Fitting an antibody to a thioredoxin family protein

How can a binder cover greasy side chains while also satisfying the acidic and basic ones beside them? That is the problem posed by this site on a thioredoxin family protein from Actinotalea fermentans, where leucines and aromatic rings lie among carboxylates and arginines.

Target sequence: MGSDGRVVLYVRAGCHLCATGREVVAGVTEELGVPFNEVDIDVSPSTRSLFGELVPAVTVDGVLVDHWRIDPMRLRRALAGSA

Starting antibody Fv: VH: QVQLQESGPGLVAPSQSLSITCTVSGFSLLKYRINWVRQPPGKGLEWLGMIEPFGNTEYNSALKSRLSISKDNSKSQVFLKMNSLHTDDTARYYCARETRTGTFYWGQGTTVTVSS VL: DIVLTQSPASLSASVGETVTITCRASGNIGNYLAWYQQKQGKSPQLLVYYASNLADGVPSRFSGSGSGTQYSLKINSLQPDDFGSYYCQHTSSLYTFGGGTKLEIK

Structure prediction before any mutation:
């Protein structure tokens, strides 16, 4: 492994969907017993450029799984399939 | 103004491949997921697959072995390819931009007839 | 995989009547359900999202309701422009559609 950041939630200050997205990601990762990292996209110009209109966004192993309205079933499938 | 326009071959022989181009304007493929849906004549809507802003794809499991979706962000184009065509693949093919609510904003669609 | 079963498959009604179309999901879909109207030869147009929210520009005589596995689209006081086909869609996961309901003038 070497990385606790298998699941990364990208967020931004002032993002009204981000609280709901965080709840979904936290719930699924807790259910599956895995951690997630949260990244504020505005701390890096490259991350801001990639995710600026996509927050909240969730990646698993660098692959974008969902964004804006994050579907718990999609996240579960990504974690189960990529084990 | 958001627009999606599908362009396809019209008529294709069985066993050949289908290629359809979706040309978009008014939004960036780097920000929006694009879905493909088809509708056989007189029948309902069938989701085919989608491509994410970063290029990863998902497909309808029943059709996955025959489908490929790709895009060229610089040309604002999304491509659908379907191999090993059957007459049952005759349909109107749509591309759609996925909205923030998971609903679709649809193109006009293009009709593809698979016939000898 | 979620299967959506729409009923009825077709429906005849007169202008001014009220009709209800139903969509039953094979499992709980958590209000991730949309309704579309499709007129002959045209692409689908969004009517309702999140089960009950009217899309912009949709007349208030349309309404969506339901939760869990049971959802409905109600059209009050049918107008001539309302005749066509209606589809429900699971707006999550693999975007399953219902089989459609054709609404025809009596």
């Amino acid at each position: 492994m070497g990385s606790d950041g298998r699941v990364v939630l990208y967020v931004r200050a002032g993002c009204h969907l981000c609280a709901t997205g965080r709840e979904v990601v936290a719930g699924v990762t807790e259910e599956l017993g895995v951690p997630f990292n949260e990244v504020d996209i505005d701390v890096s110009p490259s991350t801001r450029s990639l995710f600026g209109e996509l927050v909240p966004a969730v990646t698993v192993d660098g692959v974008l799984v969902d964004h804006w309205r994050i579907d718990p079933m999609r996240l579960r499938r990504a974690l189960a399939g990529s084990a | 103004q958001v627009q999606l326009q599908e362009s396809g071959p019209g008529l294709v022989a069985p066993s050949q491949s289908l290629s359809i181009t979706c040309t978009v304007s008014g939004f960036s493929l780097l920000k929006y997921r694009i879905n493909w849906v088809r509708q056989p004549p007189g029948k309902g809507l069938e989701w085919l697959g989608m491509i994410e802003p970063f290029g990863n794809t998902e497909y309808n499991s029943a059709l996955k072995s025959r489908l490929s979706i790709s895009k060229d962000n610089s040309k604002s184009q999304v491509f659908l390819k379907m191999n090993s065509l059957h007459t049952d693949d005759t349909a109107r093919y749509y591309c759609a931009r996925e909205t923030r609510t998971g609903t679709f904003y649809w193109g006009q669609g293009t009709t593809v007839t698979v016939s000898s | 995989d979620i299967v959506l079963t729409q009923s009825p498959a077709s429906l005849s009604a007169s202008v001014g009547e009220t009709v209800t179309i139903t969509c039953r999901a094979s499992g709980n879909i958590g209000n991730y359900l949309a309704w579309y109207q499709q007129k002959q030869g045209k692409s689908p147009q969004l009517l309702v999202y999140y089960a009950s929210n009217l899309a912009d520009g949709v007349p208030s005589r349309f309404s969506g309701s339901g939760s869990g596995t049971q959802y409905s689209l109600k059209i009050n006081s049918l107008q001539p422009d309302d005749f066509g086909s209606y589809y429900c869609q699971h707006t999550s996961s693999l975007y399953t559609f219902g089989g459609g309901t054709k609404l025809e003038i009596k």

Residues are numbered sequentially along each chain, not by an antibody scheme. Every structure and effect on binding here is computed rather than measured. Each variant is compared with the parent sequence, the best design so far.

Q: Heavy Y32 rests on target W68, and light Y32 on target R69. What does heavy Y32->E / light Y32->S do?

A: The modelled interface deteriorates, and no reliable pose emerges. Losing aromatic packing is a plausible cause, though either substitution could be responsible.

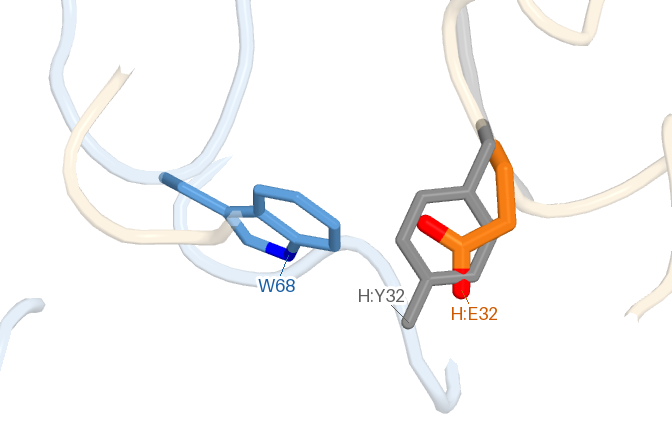
Heavy Y32->E beside target W68, with the old side chain gray, the new one orange and the target blue. In every panel, a dashed line is a polar contact in that particular model; a bond that most other predictions lack is treated as absent in the text.

Q: Heavy R100 lies against target W68, while light S92 hydrogen-bonds to target D71. What follows from heavy R100->F / light S92->N?

A: The modelled interface deteriorates sharply, leaving the pose uncertain. Phenylalanine may be a poor stand-in for a flexible cation, but its effect is not isolated.

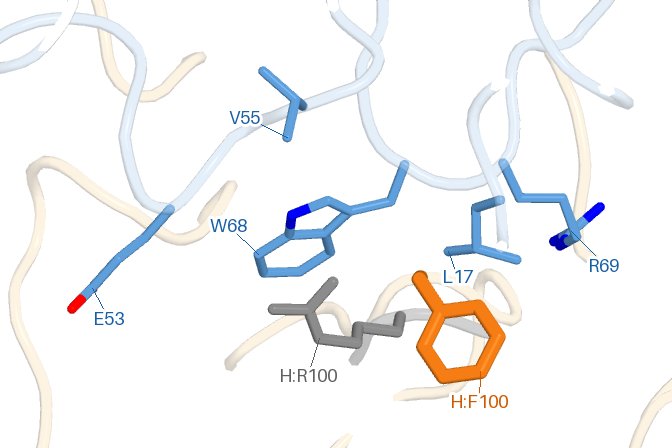
Heavy R100->F, laid onto the parent's pose, near target E53, W68 and R69.

Q: Heavy Y32 packs against target W68, which heavy E98 only grazes. How does heavy Y32->W / E98->W fare?

A: There is a large deterioration in the modelled interface, with no dependable pose. The added bulk may crowd target W68.

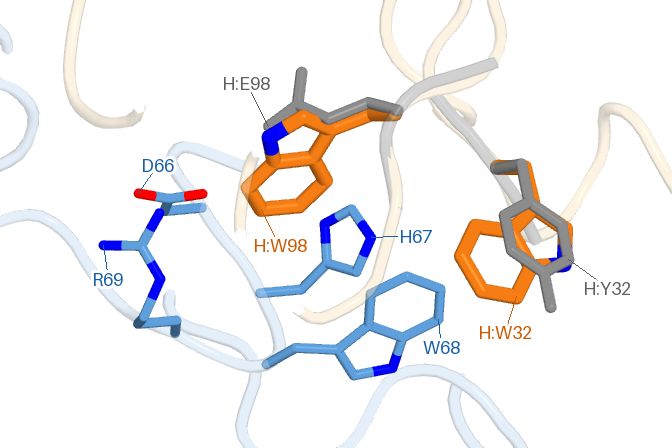
Heavy Y32->W / E98->W, laid onto the parent's pose, near target H67 and W68.

Q: Heavy K31 leans on target E53. What happens with heavy K31->N?

A: The modelled interface improves, and this becomes the parent sequence. Asparagine keeps the packing, heavy R100 gains a salt bridge to target E53, and light S93 gains a hydrogen bond to target D71. Removing the lysine may leave the glutamate freer to pair with arginine.

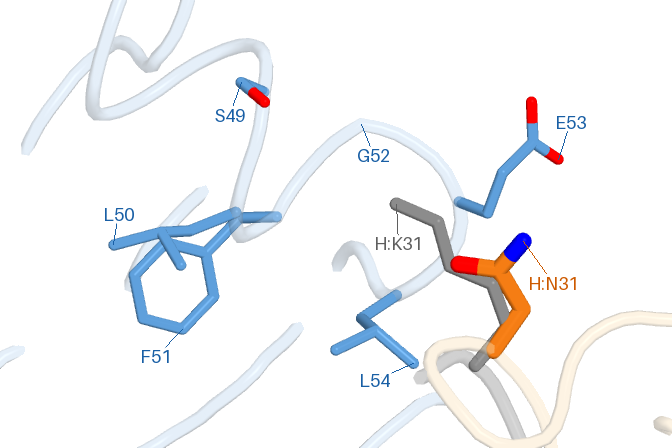
Heavy K31->N near target E53 and L54.

Q: Heavy L30 brushes target L54, and heavy F54 nestles among target L50, F51, L54 and L64. What about heavy L30->F / F54->G?

A: The modelled interface deteriorates severely, and the binder cannot be placed with confidence. Glycine probably leaves the hydrophobic patch uncovered, although the other substitution may contribute.

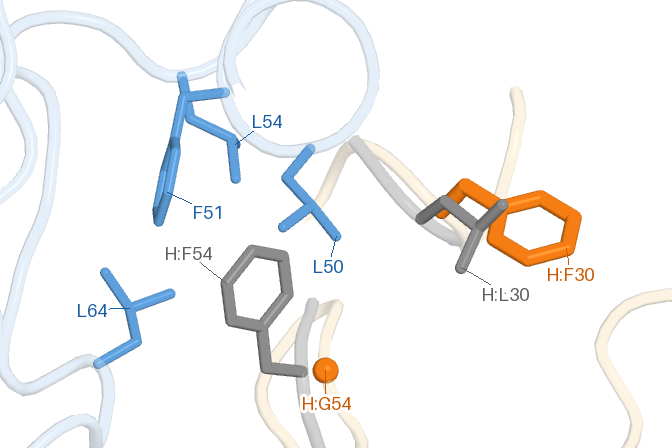
Heavy L30->F / F54->G beside target L50, F51, L54 and L64.

Q: Heavy E52, initially paired with target R74, sits near the like charge of target D66 in this parent. Light Y32 contacts target R69. What comes of heavy E52->Q / light Y32->Q?

A: The modelled interface improves, so both are carried forward. Heavy Q52 hydrogen-bonds to the backbone of target V65, light Q32 has no steady partner, and heavy R100 loses a backbone hydrogen bond with target E53. Trading repulsion for a hydrogen bond could explain the gain, but the credit cannot be divided.

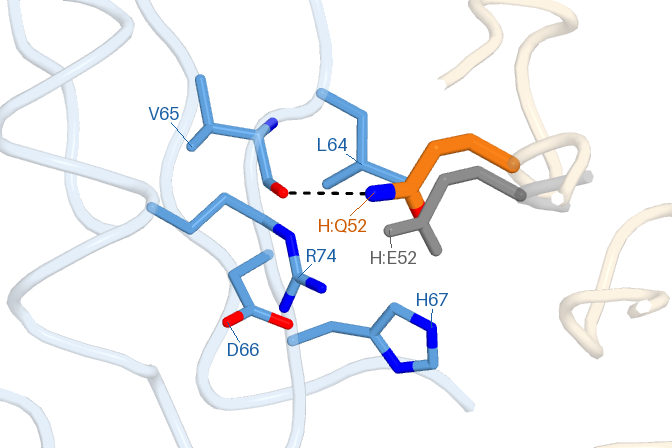
Heavy E52->Q near target V65, D66 and R74.

Q: Heavy Y32 and R100 both touch target W68, and the arginine also pairs with target E53. How does heavy Y32->D / R100->L turn out?

A: A steep deterioration of the modelled interface follows. Leucine still packs against the tryptophan but cannot form the salt bridge, and aspartate hardly reaches the ring. Both losses may matter.

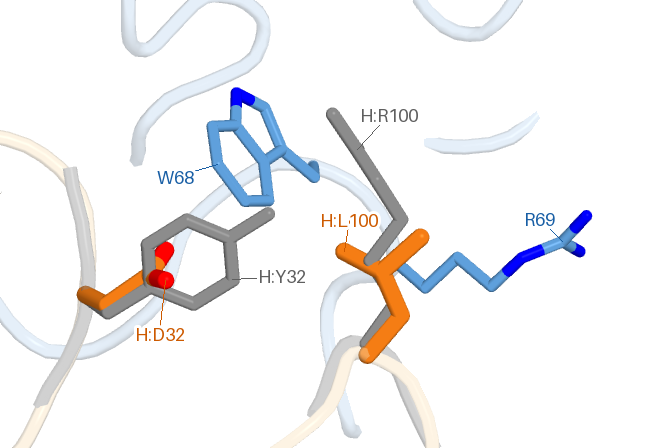
Heavy Y32->D / R100->L near target W68 and R69, with the old binder laid onto the new pose.

Q: Heavy R33 forms a salt bridge with target D66 but lies near the positive target R74. What is the effect of heavy R33->G?

A: The modelled interface deteriorates. Glycine holds no steady contact, and light S92 lets go of target D71, though heavy E98 gains contacts with target H67 and W68. The salt bridge seems worth the nearby repulsion.

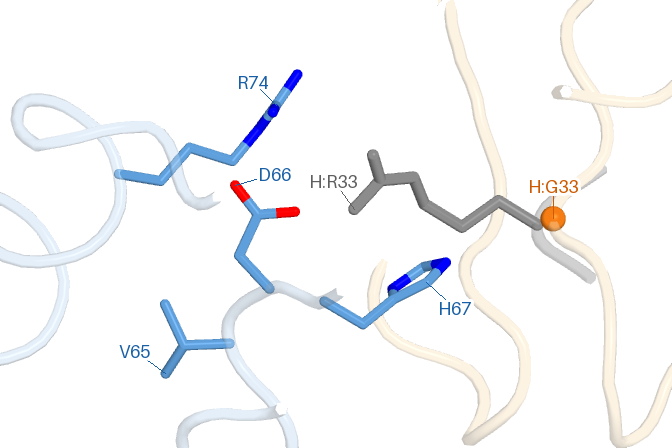
Heavy R33->G near target D66, H67 and R74.

Q: With heavy R33 paired to target D66 and light L94 just skimming target R77, what does heavy R33->F / light L94->P bring?

A: The modelled interface deteriorates greatly, without a trustworthy pose. Phenylalanine cannot pair with the aspartate, and proline may also distort the light chain loop.

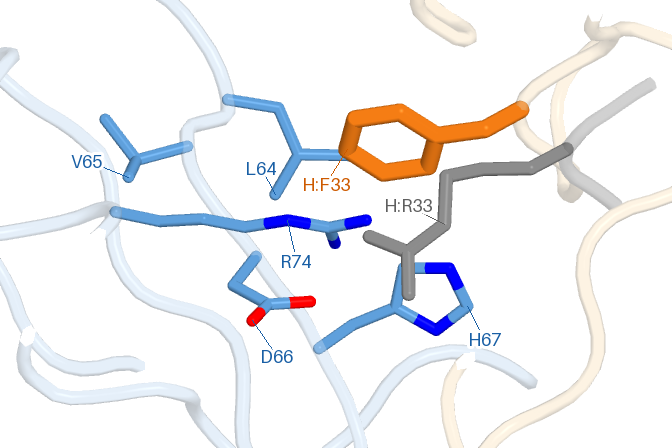
Heavy R33->F near target D66, H67 and R74.

Q: Heavy P53 fits against target L54, L64 and H67, and light S92 bonds to target D71. How does heavy P53->R / light S92->N compare?

A: Here the modelled interface deteriorates drastically, and no convincing pose is found. A long, charged side chain probably suits this largely nonpolar spot poorly. However, light S92->N also appeared in an earlier large decline and could share the blame.

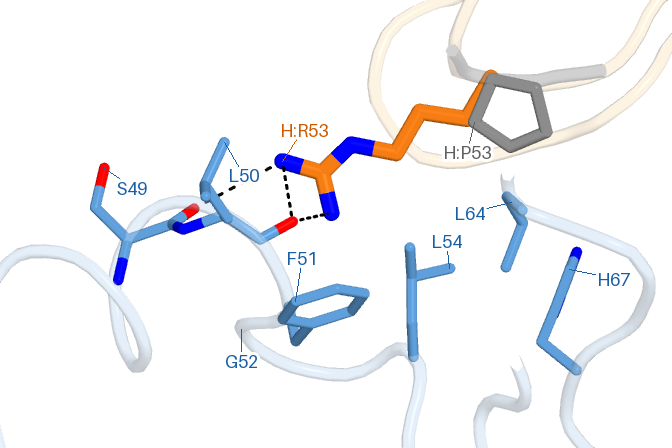
Heavy P53->R near target L54, L64 and H67.

Q: Heavy R33 pairs with target D66. Light S93 hydrogen-bonds to target D71 through its side chain, and to target D71 and R74 through backbone contacts. What results from heavy R33->K / light S93->G?

A: The modelled interface improves, giving a new parent sequence. Lysine keeps the salt bridge, still near target R74, and glycine keeps the backbone bonds. Light Q32 replaces light S92 as a partner of target D71, and light L94 settles onto target R77. Smaller side chains may allow a closer fit, though neither is tested alone.

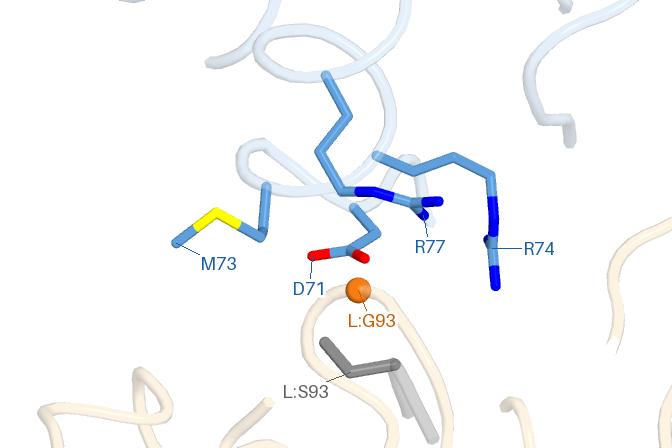
Light S93->G near target D71, R74 and R77.

Q: Light Y50 lies along target R69, and light L94 along target R77. What does light Y50->H / L94->D change?

A: The modelled interface holds about level, so the parent stays. Histidine preserves the packing, aspartate finds no lasting partner, and heavy E58 loses its salt bridge to target R77. An acid near an arginine does not guarantee a pair.

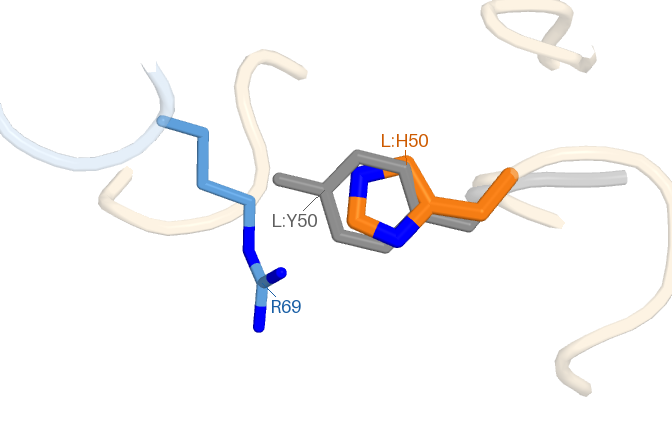
Light Y50->H beside target R69.

Q: Heavy R100 engages target E53 and W68, while light L94 touches target R77. What happens under heavy R100->D / light L94->R?

A: The modelled interface deteriorates markedly. Aspartate still touches the tryptophan but loses the salt bridge, and light R94 sits near target R77. Target D71 switches back from light Q32 to light S92. Mismatched charge at either substituted position is a likely cause.

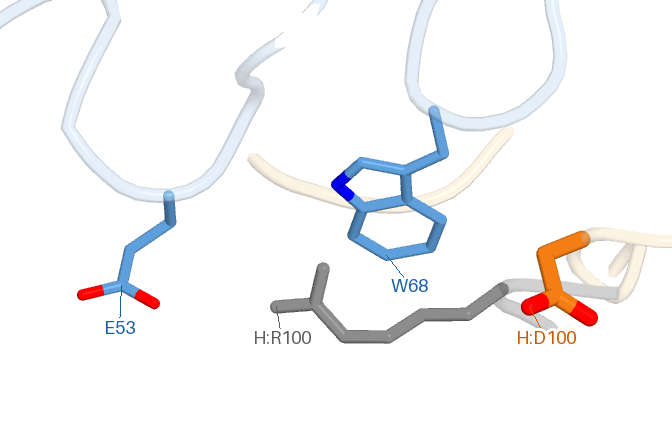
Heavy R100->D near target E53 and W68.

Q: Heavy N31 rests against target E53, and heavy T101 now only grazes target R69. How does heavy N31->H / T101->V do?

A: Little changes in the modelled interface, and neither is kept. Each new residue makes the same contact as the old, suggesting some latitude here.

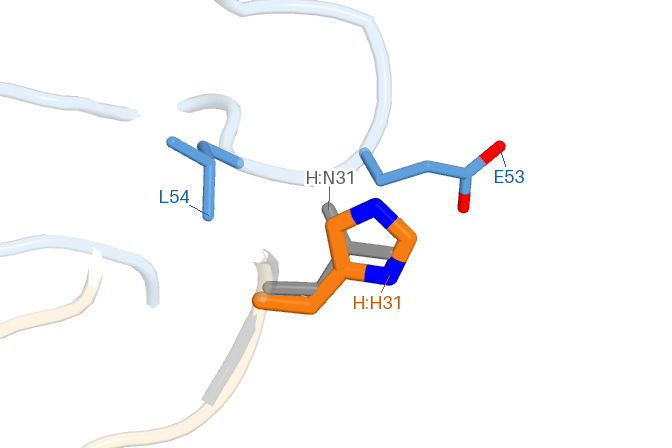
Heavy N31->H near target E53 and L54.

Q: Light Y95 both packs against and hydrogen-bonds to target R74. What does light Y95->N do?

A: The modelled interface deteriorates. Asparagine has no steady contact, probably because it lacks tyrosine's reach and flat face. Other contacts shift: heavy E58 moves against target R74, while heavy N56 loses its packing with target V63 and light L94 with target R77.

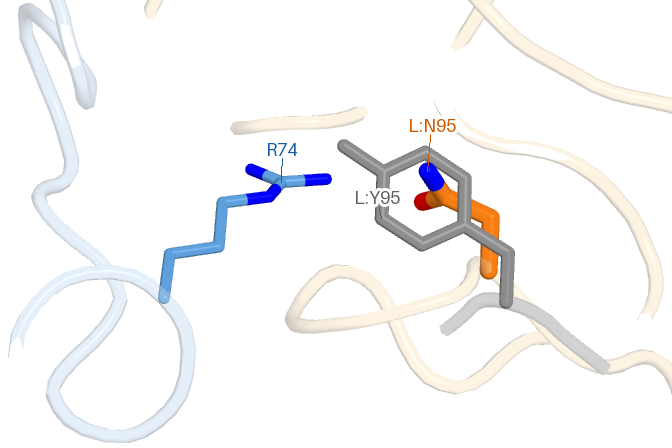
Light Y95->N beside target R74, with the old binder laid onto the new pose.

Q: Heavy K33 pairs with target D66, and light Q32 bonds to target D71. What if heavy K33->R / light Q32->Y restores their starting residues?

A: The result is a deterioration of the modelled interface. The salt bridge survives, but tyrosine lies against target P72, leaving target D71 to light S92, and heavy P53 loses touch with target H67. At least one of the smaller residues appears to fit better.

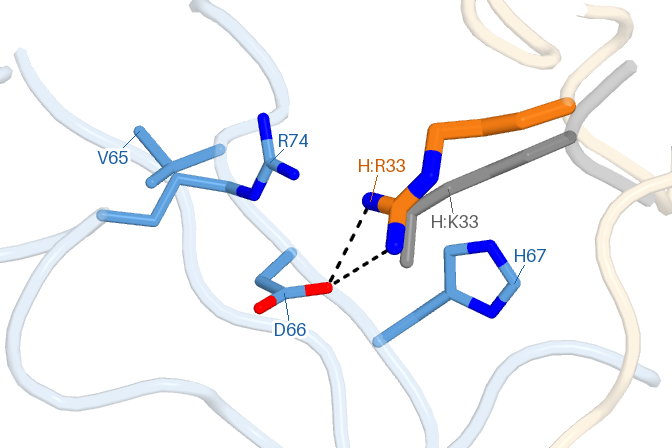
Heavy K33->R near target D66, H67 and R74.

Q: Heavy Y32 and R100 flank target W68, with the arginine bridging to target E53. What comes of heavy Y32->F / R100->K?

A: The modelled interface is essentially unchanged, and the parent stands. Both new residues pack against the tryptophan, though the salt bridge is gone. The tyrosine hydroxyl seems dispensable, and positive charge may matter more than that particular bridge.

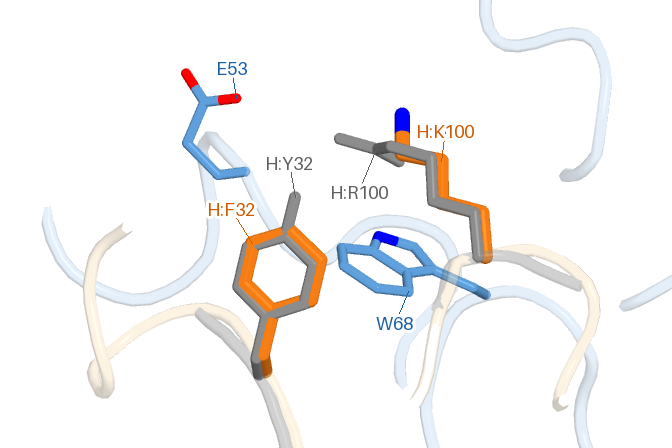
Heavy Y32->F / R100->K near target E53 and W68.

Q: Heavy T103 has no steady contact with the target. How does heavy T103->G fare?

A: The modelled interface stays much the same, and the substitution is not adopted. Glycine makes no steady contact either, so there was probably little to lose.

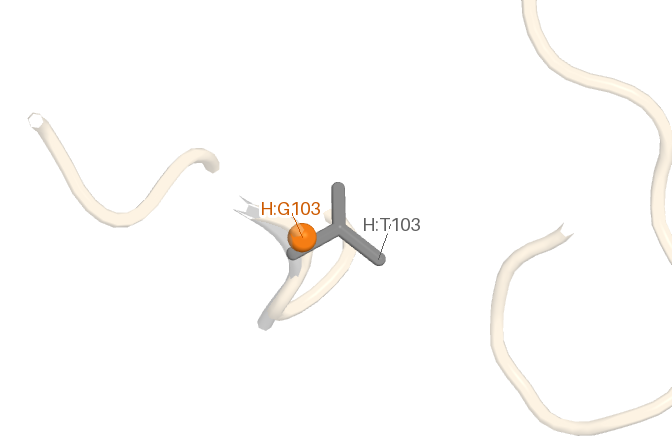
Heavy T103->G, with no target residue close enough to draw.

The best design carries heavy K31->N / R33->K / E52->Q and light Y32->Q / S93->G. Its modelled interface is confidently placed and greatly improved over the start.

Final sequence: VH: QVQLQESGPGLVAPSQSLSITCTVSGFSLLNYKINWVRQPPGKGLEWLGMIQPFGNTEYNSALKSRLSISKDNSKSQVFLKMNSLHTDDTARYYCARETRTGTFYWGQGTTVTVSS VL: DIVLTQSPASLSASVGETVTITCRASGNIGNQLAWYQQKQGKSPQLLVYYASNLADGVPSRFSGSGSGTQYSLKINSLQPDDFGSYYCQHTSGLYTFGGGTKLEIK

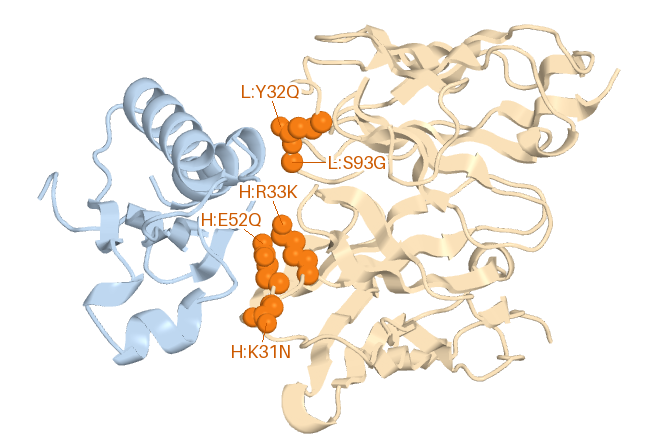
The final complex, with the target pale blue, the binder pale orange and the side chains that differ from the start as orange spheres.

What does this target want? The predictions favor nonpolar cover from heavy P53 and F54 over the patch formed by target F51, L54 and L64. Beside target W68, they favor tyrosine or phenylalanine at heavy 32 and arginine or lysine at heavy 100. Target D66 is best served by a cation at heavy 33, and target R74 by light Y95, each supported by a single substitution. The favored design also has uncharged polar residues at heavy 31, heavy 52 and light 32, with glycine at light 93 retaining backbone bonds to target D71 and R74.

The predictions disfavor stripping those anchoring side chains, crowding target W68, putting an acid at heavy 32 or 100, and facing target R77 with another arginine. Most of these warnings come from paired substitutions, so they apply more firmly to the combinations than to any one residue.